# Nanobody substitutions against a Cellulomonas DUF3558 protein

The target, a DUF3558 domain-containing protein from Cellulomonas: MRAPLWGLAALLLSASLAGCTSSTEEEPMPTQIPSQPAAEADLVCGMDRSDVETAMGLEVGRVEGDLETTDADGKRTCDIWPTDTSLVDGAMLFVSVQPASSTEGVKLRAEVDGTATGVTDPTVRYQDLDGAAWSGSVGASSVVFVGDQVVSLTSTWKGDGRDPLKDLPALSSQVAASQELEG

The starting binder, a 126-residue nanobody: QVQLVESGGGLVQAGGSLRLSCAVSGRISSGLFIGWFRQAPGKEREFVAGIIWSQSTSYVADSAKGRFTISRDNAKNSVYLQMDSLKPEDTALYYCAAGRVVFIDNPLPPSRYDYWGQGTQVTVSS

Backbone model:
């Protein structure tokens, strides 16, 4: 069953409805985080520092790890703390990249696909990425498969008005780009 | 390739205290979550408390709230479970376990923990 898109366009031409939707006096808010870091961006854990700061609402401070040093299973990890630890006492964002064929990668695939037993189903499966996210009351966990790798992001914090379910997949794409992963 | 060794169990009178230690060695991954579980004879393992390795955020099961505190000392690669006001119902084999952080608000079920210690016995006499 298909409604003609012309009907909807005609409704938009009725202009009386467009007064609210074409008005730009609302929606100043959520800057969308790009899926690529800016050219010459200052990168932190493979992500544009300013985009991380937008998502978290906090300045990036201490970083532990890097995405270049791999363990025996091919995993690399990078954790981010804010500069102001009085607001968040601990790391605010955890990043890992590892082979999809690793022990953890196989478990993550089952969890994303909903075939794992005894675990919570994803809050959302991404439409434009091979992955999923799970929301908490503050942050979220995001898992995205790219090529033969899996990119995992877990945030324990978020900036006011931010949606981690949109921010984390965009940041995951930045990690994949900086790691030159091919999906 | 994470190894976990528990210590600090023993026999204690009801109302007493014990401090369990979990020594963590091997590769400590980003987002490592350390949990304490316990298993009484004939019962399933149950979550007691957990902490994210790289931050101070902790979770304590309702049965332990107000009595048990979890903490970590990254310089000694250790996680501690301080157990106060112990009751005979706390008698169990206590396990330390490690998995990845995925859900901030809910403790993960045992199947999400890839590494387990051998356990340390806690016995609370009346």
């Amino acid at each position: 069953m298909r409604a003609p898109l012309w009907g909807l366009a005609a409704l938009l031409l009725s202009a009386s409805l467009a007064g609210c939707t074409s008005s730009t006096e609302e929606e100043p808010m959520p800057t969308q985080i790009p899926s690529q870091p800016a050219a010459e961006a200052d990168l932190v854990c493979g992500m544009d520092r300013s985009d991380v700061e937008t998502a978290m609402g906090l300045e990036v401070g201490r970083v532990e790890g890097d995405l270049e040093t791999t363990d025996a299973d091919g995993k690399r990890t990078c954790d981010i703390w804010p500069t102001d630890t009085s607001l968040v006492d601990g790391a605010m964002l955890f990043v890992s990249v590892q082979p999809a064929s690793s022990t953890e990668g196989v478990k993550l695939r089952a969890e994303v696909d909903g075939t794992a037993t005894g675990v919570t189903d994803p809050t959302v499966r991404y439409q434009d990425l091979d992955g999923a996210a799970w929301s908490g009351s503050v942050g979220a966990s995001s898992v995205v498969f790219v090529g033969d790798q899996v990119v995992s992001l877990t945030s324990t914090w978020k900036g006011d008005g931010r949606d981690p379910l949109k921010d984390l997949p965009a940041l995951s794409s930045q990690v994949a780009a900086s790691q030159e992963l091919e999906g | 390739q994470v190894q976990l060794v528990e210590s600090g169990g023993g026999l204690v009178q009801a109302g007493g205290s014990l401090r369990l230690s979990c020594a963590v060695s091997g590769r400590i991954s980003s987002g490592l979550f350390i949990g304490w579980f316990r298993q009484a004879p004939g019962k399933e393992r149950e979550f007691v408390a957990g902490i994210i390795w790289s931050q101070s955020t902790s979770y304590v099961a309702d049965s332990a709230k107000g009595r048990f505190t979890i903490s970590r000392d990254n310089a000694k690669n250790s996680v501690y479970l301080q157990m106060d006001s112990l009751k005979p119902e706390d008698t169990a084999l206590y396990y330390c376990a490690a998995g990845r952080v995925v859900f901030i608000d809910n403790p993960l079920p045992p199947s999400r923990y890839d590494y387990w210690g051998q356990g340390t016995q806690v016995t609370v006499s009346s």

The site centers on target strands bearing aromatic W81, F94 and W134, polar S141 and T154, and acidic D79. Beside them lie loops carrying D89 and V119 and a helical stretch with E104, K107, L108 and E111. The binder's CDR1 loop starts near target D79, CDR2 near W81 and D89, and CDR3 across T154, W134 and the helix.

Numbering is sequential along each chain and follows no antibody scheme. All structures and outcomes here are computed, not measured, with binding judged by scoring predicted interfaces. Each variant is made from the best design so far, the incumbent, and compared with it.

1. G31->V/F103->P gives a large predicted loss. Binder G31 in CDR1 only grazes target D79 and F94, while F103 in CDR3 rests on target W134. The variant has no reliable pose, so its contacts are unknown. Proline removes an aromatic ring and restricts the backbone, but either substitution could be responsible.

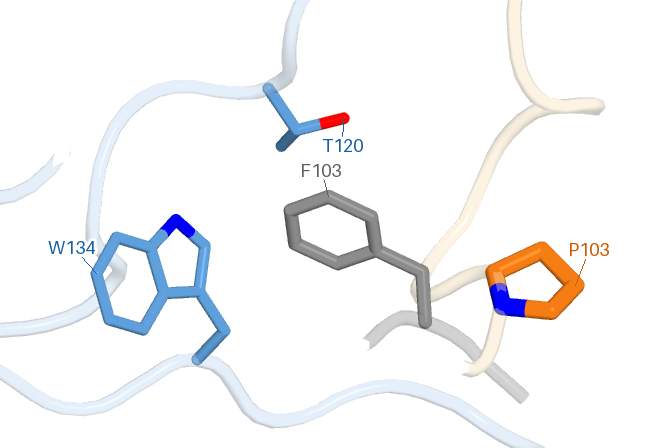
F103->P near target T120 and W134, with the old side chain gray, the new one orange and target residues blue. Here and below, any dashes link polar atoms that lie close in one sampled model; the description keeps to bonds found in a majority of the models.

2. R27->K/S56->R scores about level with the incumbent, which stays. In CDR1, R27 forms a salt bridge with target D71, which lysine hardly reaches. In CDR2, arginine turns the hydrogen bond from S56 to target D89 into a salt bridge with packing. The weakened and strengthened charge pairs may offset each other.

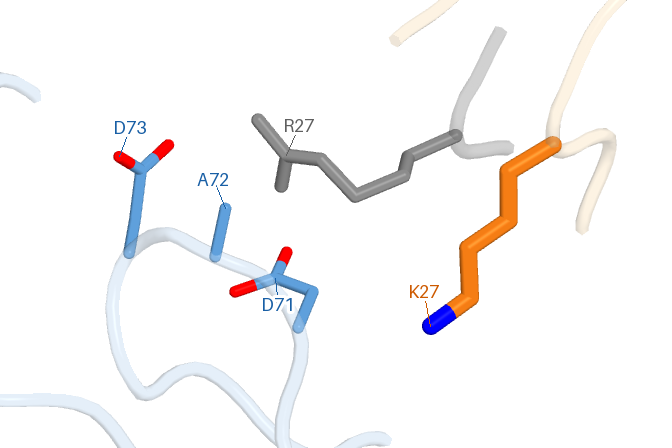
R27->K beside target D71, A72 and D73.

3. S30->Y/I104->S is disfavored by the calculation. In the incumbent, S30 in CDR1 hydrogen-bonds to target D79, and I104 in CDR3 packs against target T156. The variant cannot be placed with confidence. Serine gives up most of the nonpolar surface at 104, a possible cost, though the pair does not separate the effects.

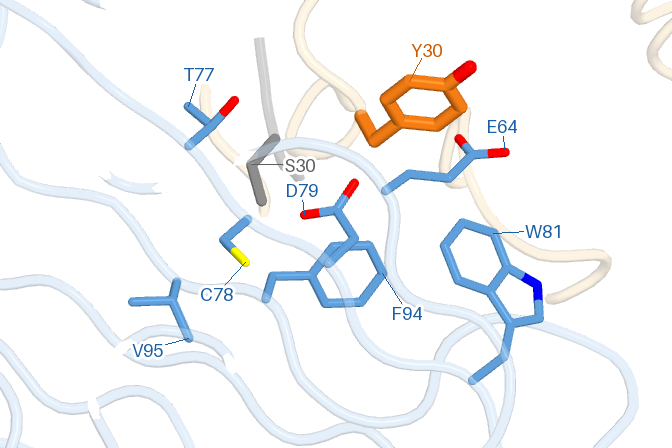
S30->Y laid onto the earlier pose, near target D79, W81 and F94.

4. S111->V/R112->H leaves the score essentially unchanged and is not kept. In CDR3, S111 brushes target K107 and the T117–V119 loop, whereas valine makes a backbone hydrogen bond to K107. R112 packs on target E111 and V119 and salt-bridges E111; histidine retains packing and a hydrogen bond there. That polar contact may be an adequate replacement.

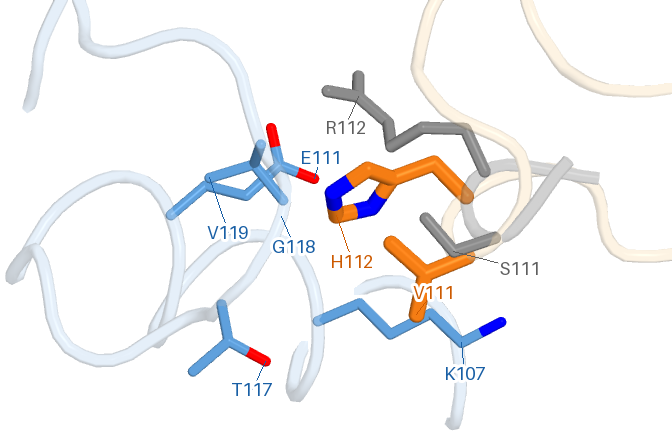
S111->V/R112->H near target K107, E111 and V119.

5. V101->I/F103->R brings a predicted gain and becomes the incumbent. In CDR3, V101 packs on target T154; the longer isoleucine also reaches target F94, and the backbone hydrogen bond to T154 passes to binder V102. Arginine at 103 keeps phenylalanine's contact with target W134 and adds a salt bridge to E111, although binder D114 loses its bridge to target K107. Arginine plausibly suits an aromatic ring with an acid nearby, but the credit belongs to the pair.

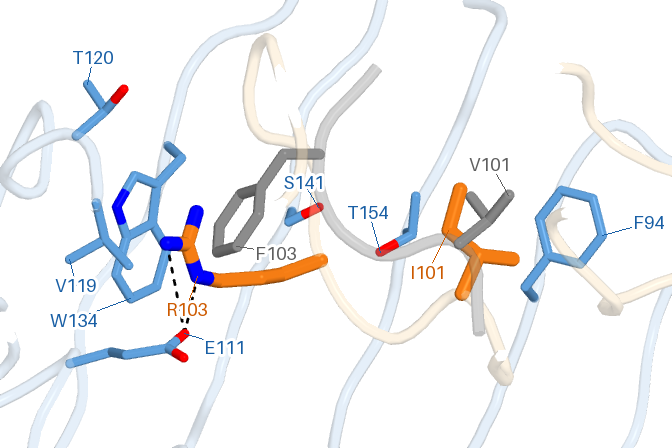
V101->I/F103->R, with the old binder laid onto the new pose, near target F94, E111, W134 and T154.

6. S30->K/S54->I is far inferior by the score. Binder S30 now hydrogen-bonds to target E64 and D79 and, like S54 in CDR2, lies against target W81. Lysine might seem a good match for those acids, yet no dependable pose emerges. Enlarging both serines at once may crowd the tryptophan.

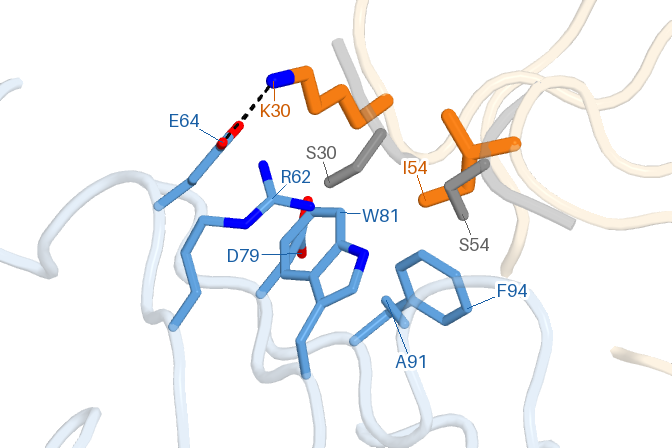
S30->K/S54->I around target E64, D79 and W81.

7. G31->R/P107->S is favored by the calculation and is carried forward. Glycine offers only a backbone hydrogen bond to target D79. Arginine salt-bridges that acid, packs on target T77 and F94, and hydrogen-bonds to S96 and the V95 backbone. Binder framework residue R72 also gains a bridge to target D89. Neither residue at 107 in CDR3 contacts the target steadily, so R31 is the likelier contributor, though serine could alter the loop's flexibility.

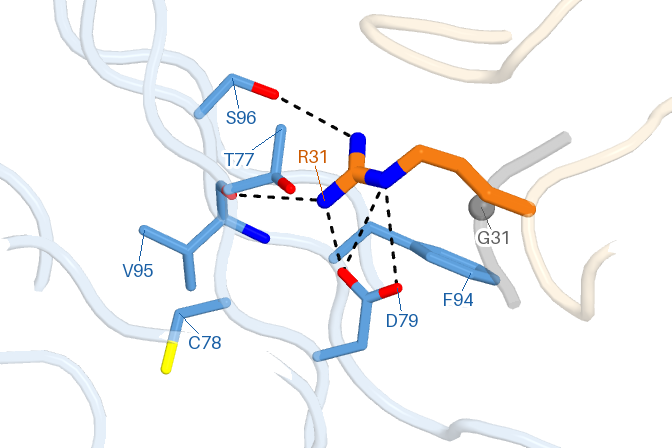
G31->R among target T77, D79, F94 and S96.

8. R31->F/R103->Y produces a steep predicted loss, with no trustworthy pose. The incumbent's R31 bridges target D79, while R103 bridges target E111 and packs on L108, W134 and V143. Aromatic rings can supply packing but no positive charge, so removing both salt bridges is a reasonable explanation.

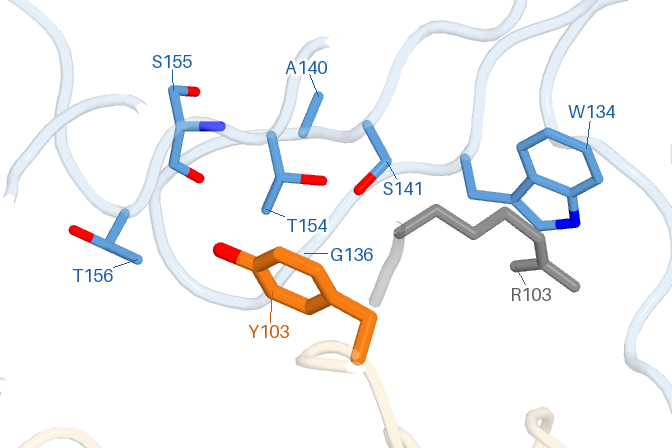
R103->Y laid onto the earlier pose, near target W134, S141 and T154.

9. The calculation strongly disfavors P109->M/R112->Y, both in CDR3. P109 packs on target E111, whereas methionine lies on target G118 and V119. Tyrosine touches target E111 and V119 but loses the salt bridge from R112 and its packing on E104 and L108. Unlike histidine in variant 4, it makes no hydrogen bond to E111. This may matter, as may the lost rigidity of proline and the loss of several binder contacts with target D89.

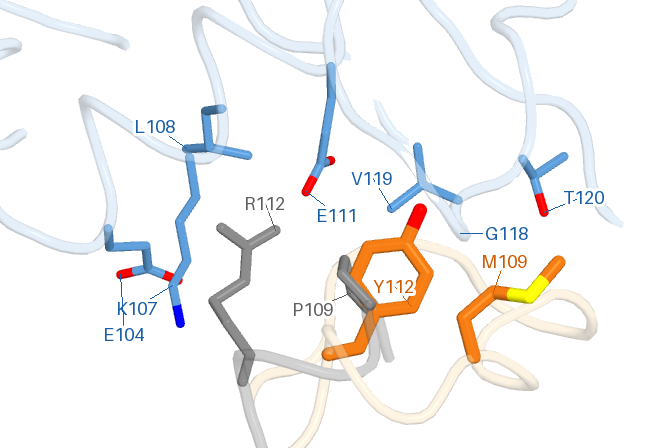
P109->M/R112->Y near target L108, E111, G118 and V119.

10. I101->P/D105->P falls well below the incumbent by the score. Binder I101 packs on target F94 and T154, and D105 hydrogen-bonds to target T120 while touching W134. The variant's placement is too uncertain to show contacts. Proline lacks a backbone NH and limits backbone angles, so adding two could distort this stretch of CDR3.

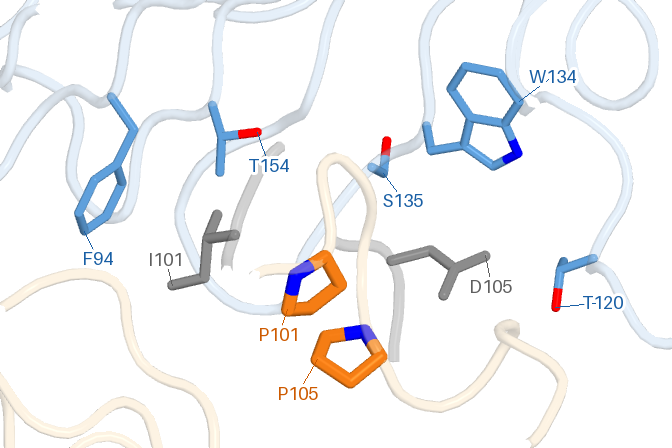
I101->P/D105->P laid onto the earlier pose, near target F94, T120, W134 and T154.

11. With R31->S/D105->F, the predicted loss is large. Serine leaves just a backbone hydrogen bond to target D79, as glycine did, giving up arginine's salt bridge and packing. Phenylalanine makes no lasting contact where D105 met target T120 and W134. Both positions lose interactions, and both may contribute.

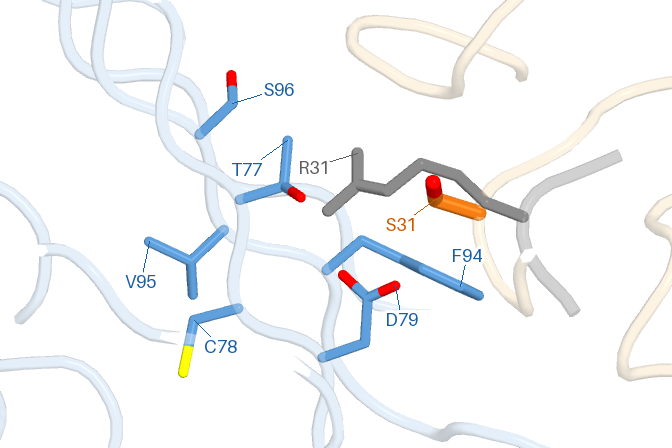
R31->S near target T77, D79, F94 and S96.

12. R103->Y/D105->N is inferior by the score. Tyrosine preserves arginine's packing on target L108, W134 and V143, but a hydrogen bond replaces the salt bridge to E111. Asparagine keeps aspartate's contacts with target T120 and W134. With these contacts so similar, charge may account for the difference, though both substitutions remove one.

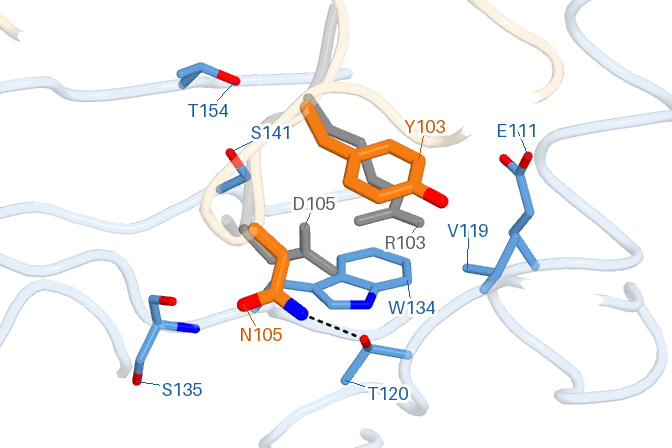
R103->Y/D105->N near target E111, T120 and W134.

13. Y59->H/R103->Y is heavily disfavored. Y59 in CDR2 only skims target S137, and histidine has no steady contact. This time tyrosine at 103 packs on target W134 and S141 and misses E111 altogether, while binder R31 loses its hydrogen bond to target S96. Losing E111 entirely could explain a bigger drop than in variant 12, but the accompanying substitution also differs.

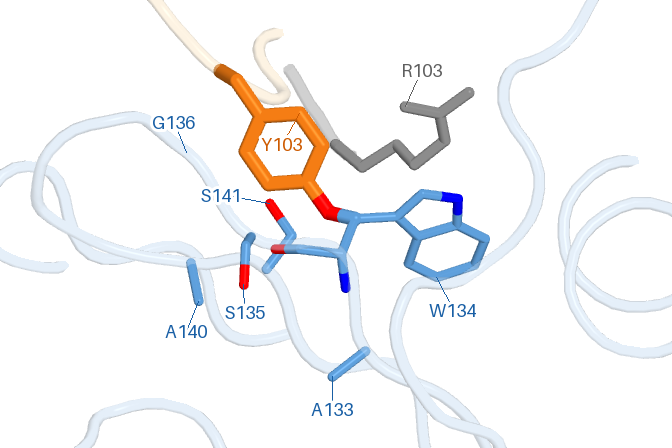
R103->Y, with the old binder laid onto the new pose, near target W134 and S141.

14. A large predicted loss follows R31->L/P110->F, and the model settles on no convincing pose. Leucine cannot reproduce the polar contacts from R31 to target D79, V95 and S96. Phenylalanine replaces a CDR3 proline that lies on target G118, so added bulk or a changed loop shape may also play a part.

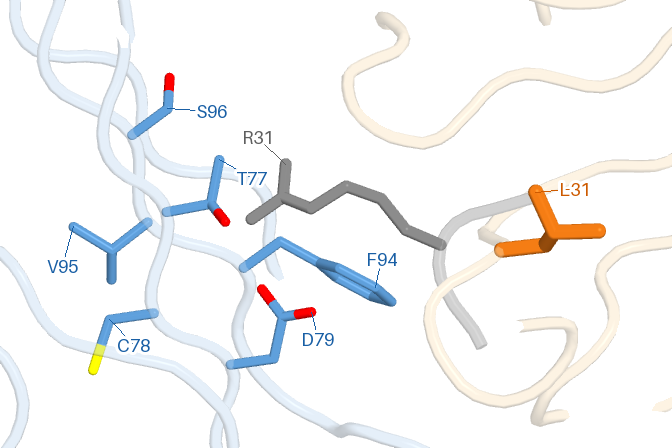
R31->L near target D79, F94, V95 and S96.

15. V102->N/R103->N is markedly inferior by the score. V102 packs on target E104 and L108 and makes a backbone hydrogen bond to T154; asparagine holds none of these. The binder shifts, and N103 leaves target E111 and W134 to hydrogen-bond with S141 and the backbones of A140 and S155. These new bonds apparently do not repay the lost packing and salt bridge.

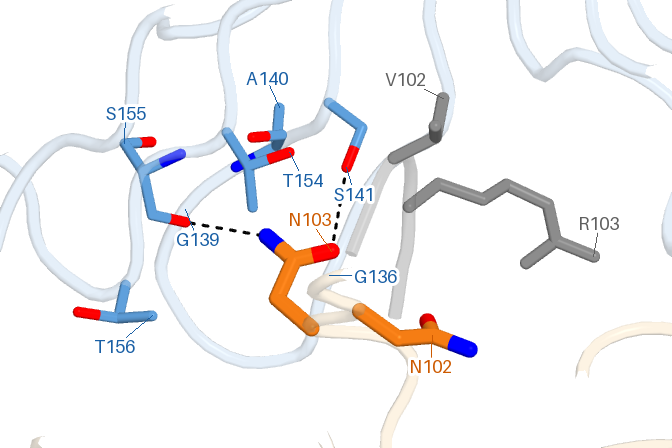
V102->N/R103->N, with the old binder laid onto the new pose, near target A140, S141, T154 and S155.

16. R31->D/R103->F is strongly disfavored by the calculation. Aspartate puts a negative charge where arginine met target D79, and in a shifted pose it pairs with target K75 instead. Phenylalanine retains target W134 but loses L108, V143 and the bridge to E111. Since the starting design also has F103, the charge reversal is a plausible cause of the shift.

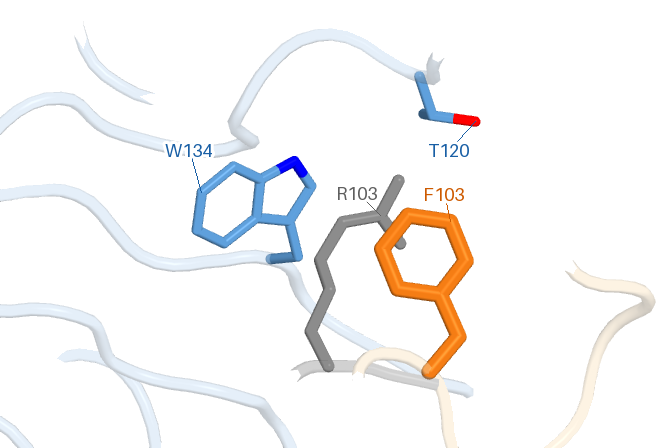
R103->F, with the old binder laid onto the new pose, near target T120 and W134.

17. S30->Y/I104->L yields a predicted gain and takes over as the incumbent. S30 touches target W81; tyrosine packs on D79, W81 and F94 and hydrogen-bonds to D79, suiting a patch that is both aromatic and acidic. Leucine keeps isoleucine's packing on target T154 and backbone hydrogen bond to S141. The same tyrosine appears in the disfavored variant 3, so its effect may depend on a nonpolar residue at 104 or on the substitutions adopted since.

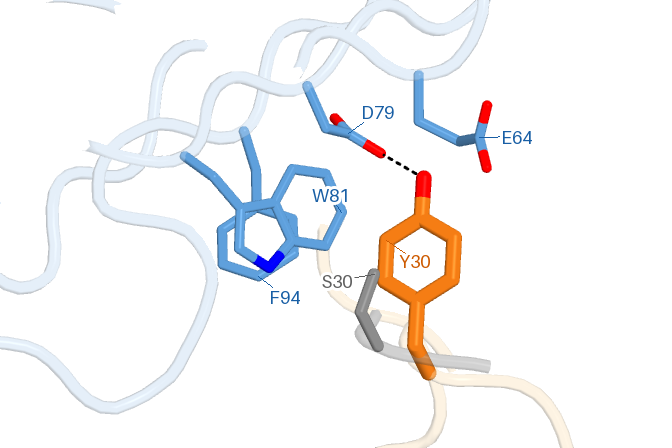
S30->Y beside target D79, W81 and F94.

The best design overall is variant 17: QVQLVESGGGLVQAGGSLRLSCAVSGRISYRLFIGWFRQAPGKEREFVAGIIWSQSTSYVADSAKGRFTISRDNAKNSVYLQMDSLKPEDTALYYCAAGRIVRLDNSLPPSRYDYWGQGTQVTVSS

It carries S30->Y/G31->R/V101->I/F103->R/I104->L/P107->S, is far superior to the start by the score, and has a confidently predicted interface.

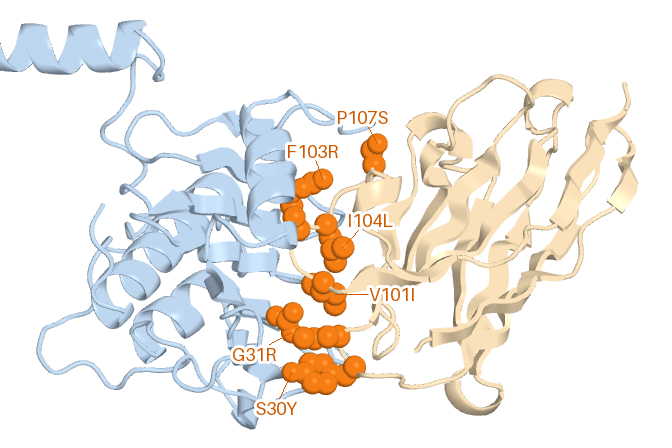
The final complex, with the target pale blue, the binder pale orange and side chains that differ from the start as orange spheres.

The predictions favor a binder that meets this target's acids while covering the aromatic rings beside them. Arginine at binder position 31 serves target D79 and F94, and arginine at 103 serves E111 and W134. Tyrosine at 30 adds coverage of target W81. Nonpolar side chains at binder positions 101, 102 and 104 pack around target F94, L108 and T154, with backbone hydrogen bonds to T154 and S141. Position 112 appears to need a polar partner for target E111, and binder S56 and R72 engage D89.

The calculations argue against replacing the arginine at 31 or 103, putting small polar residues at 102 or 104, adding prolines at 101, 103 or 105, or exchanging those at 109 and 110 for bulky residues. Every variant changes two positions, so each of these preferences is an inference from paired substitutions.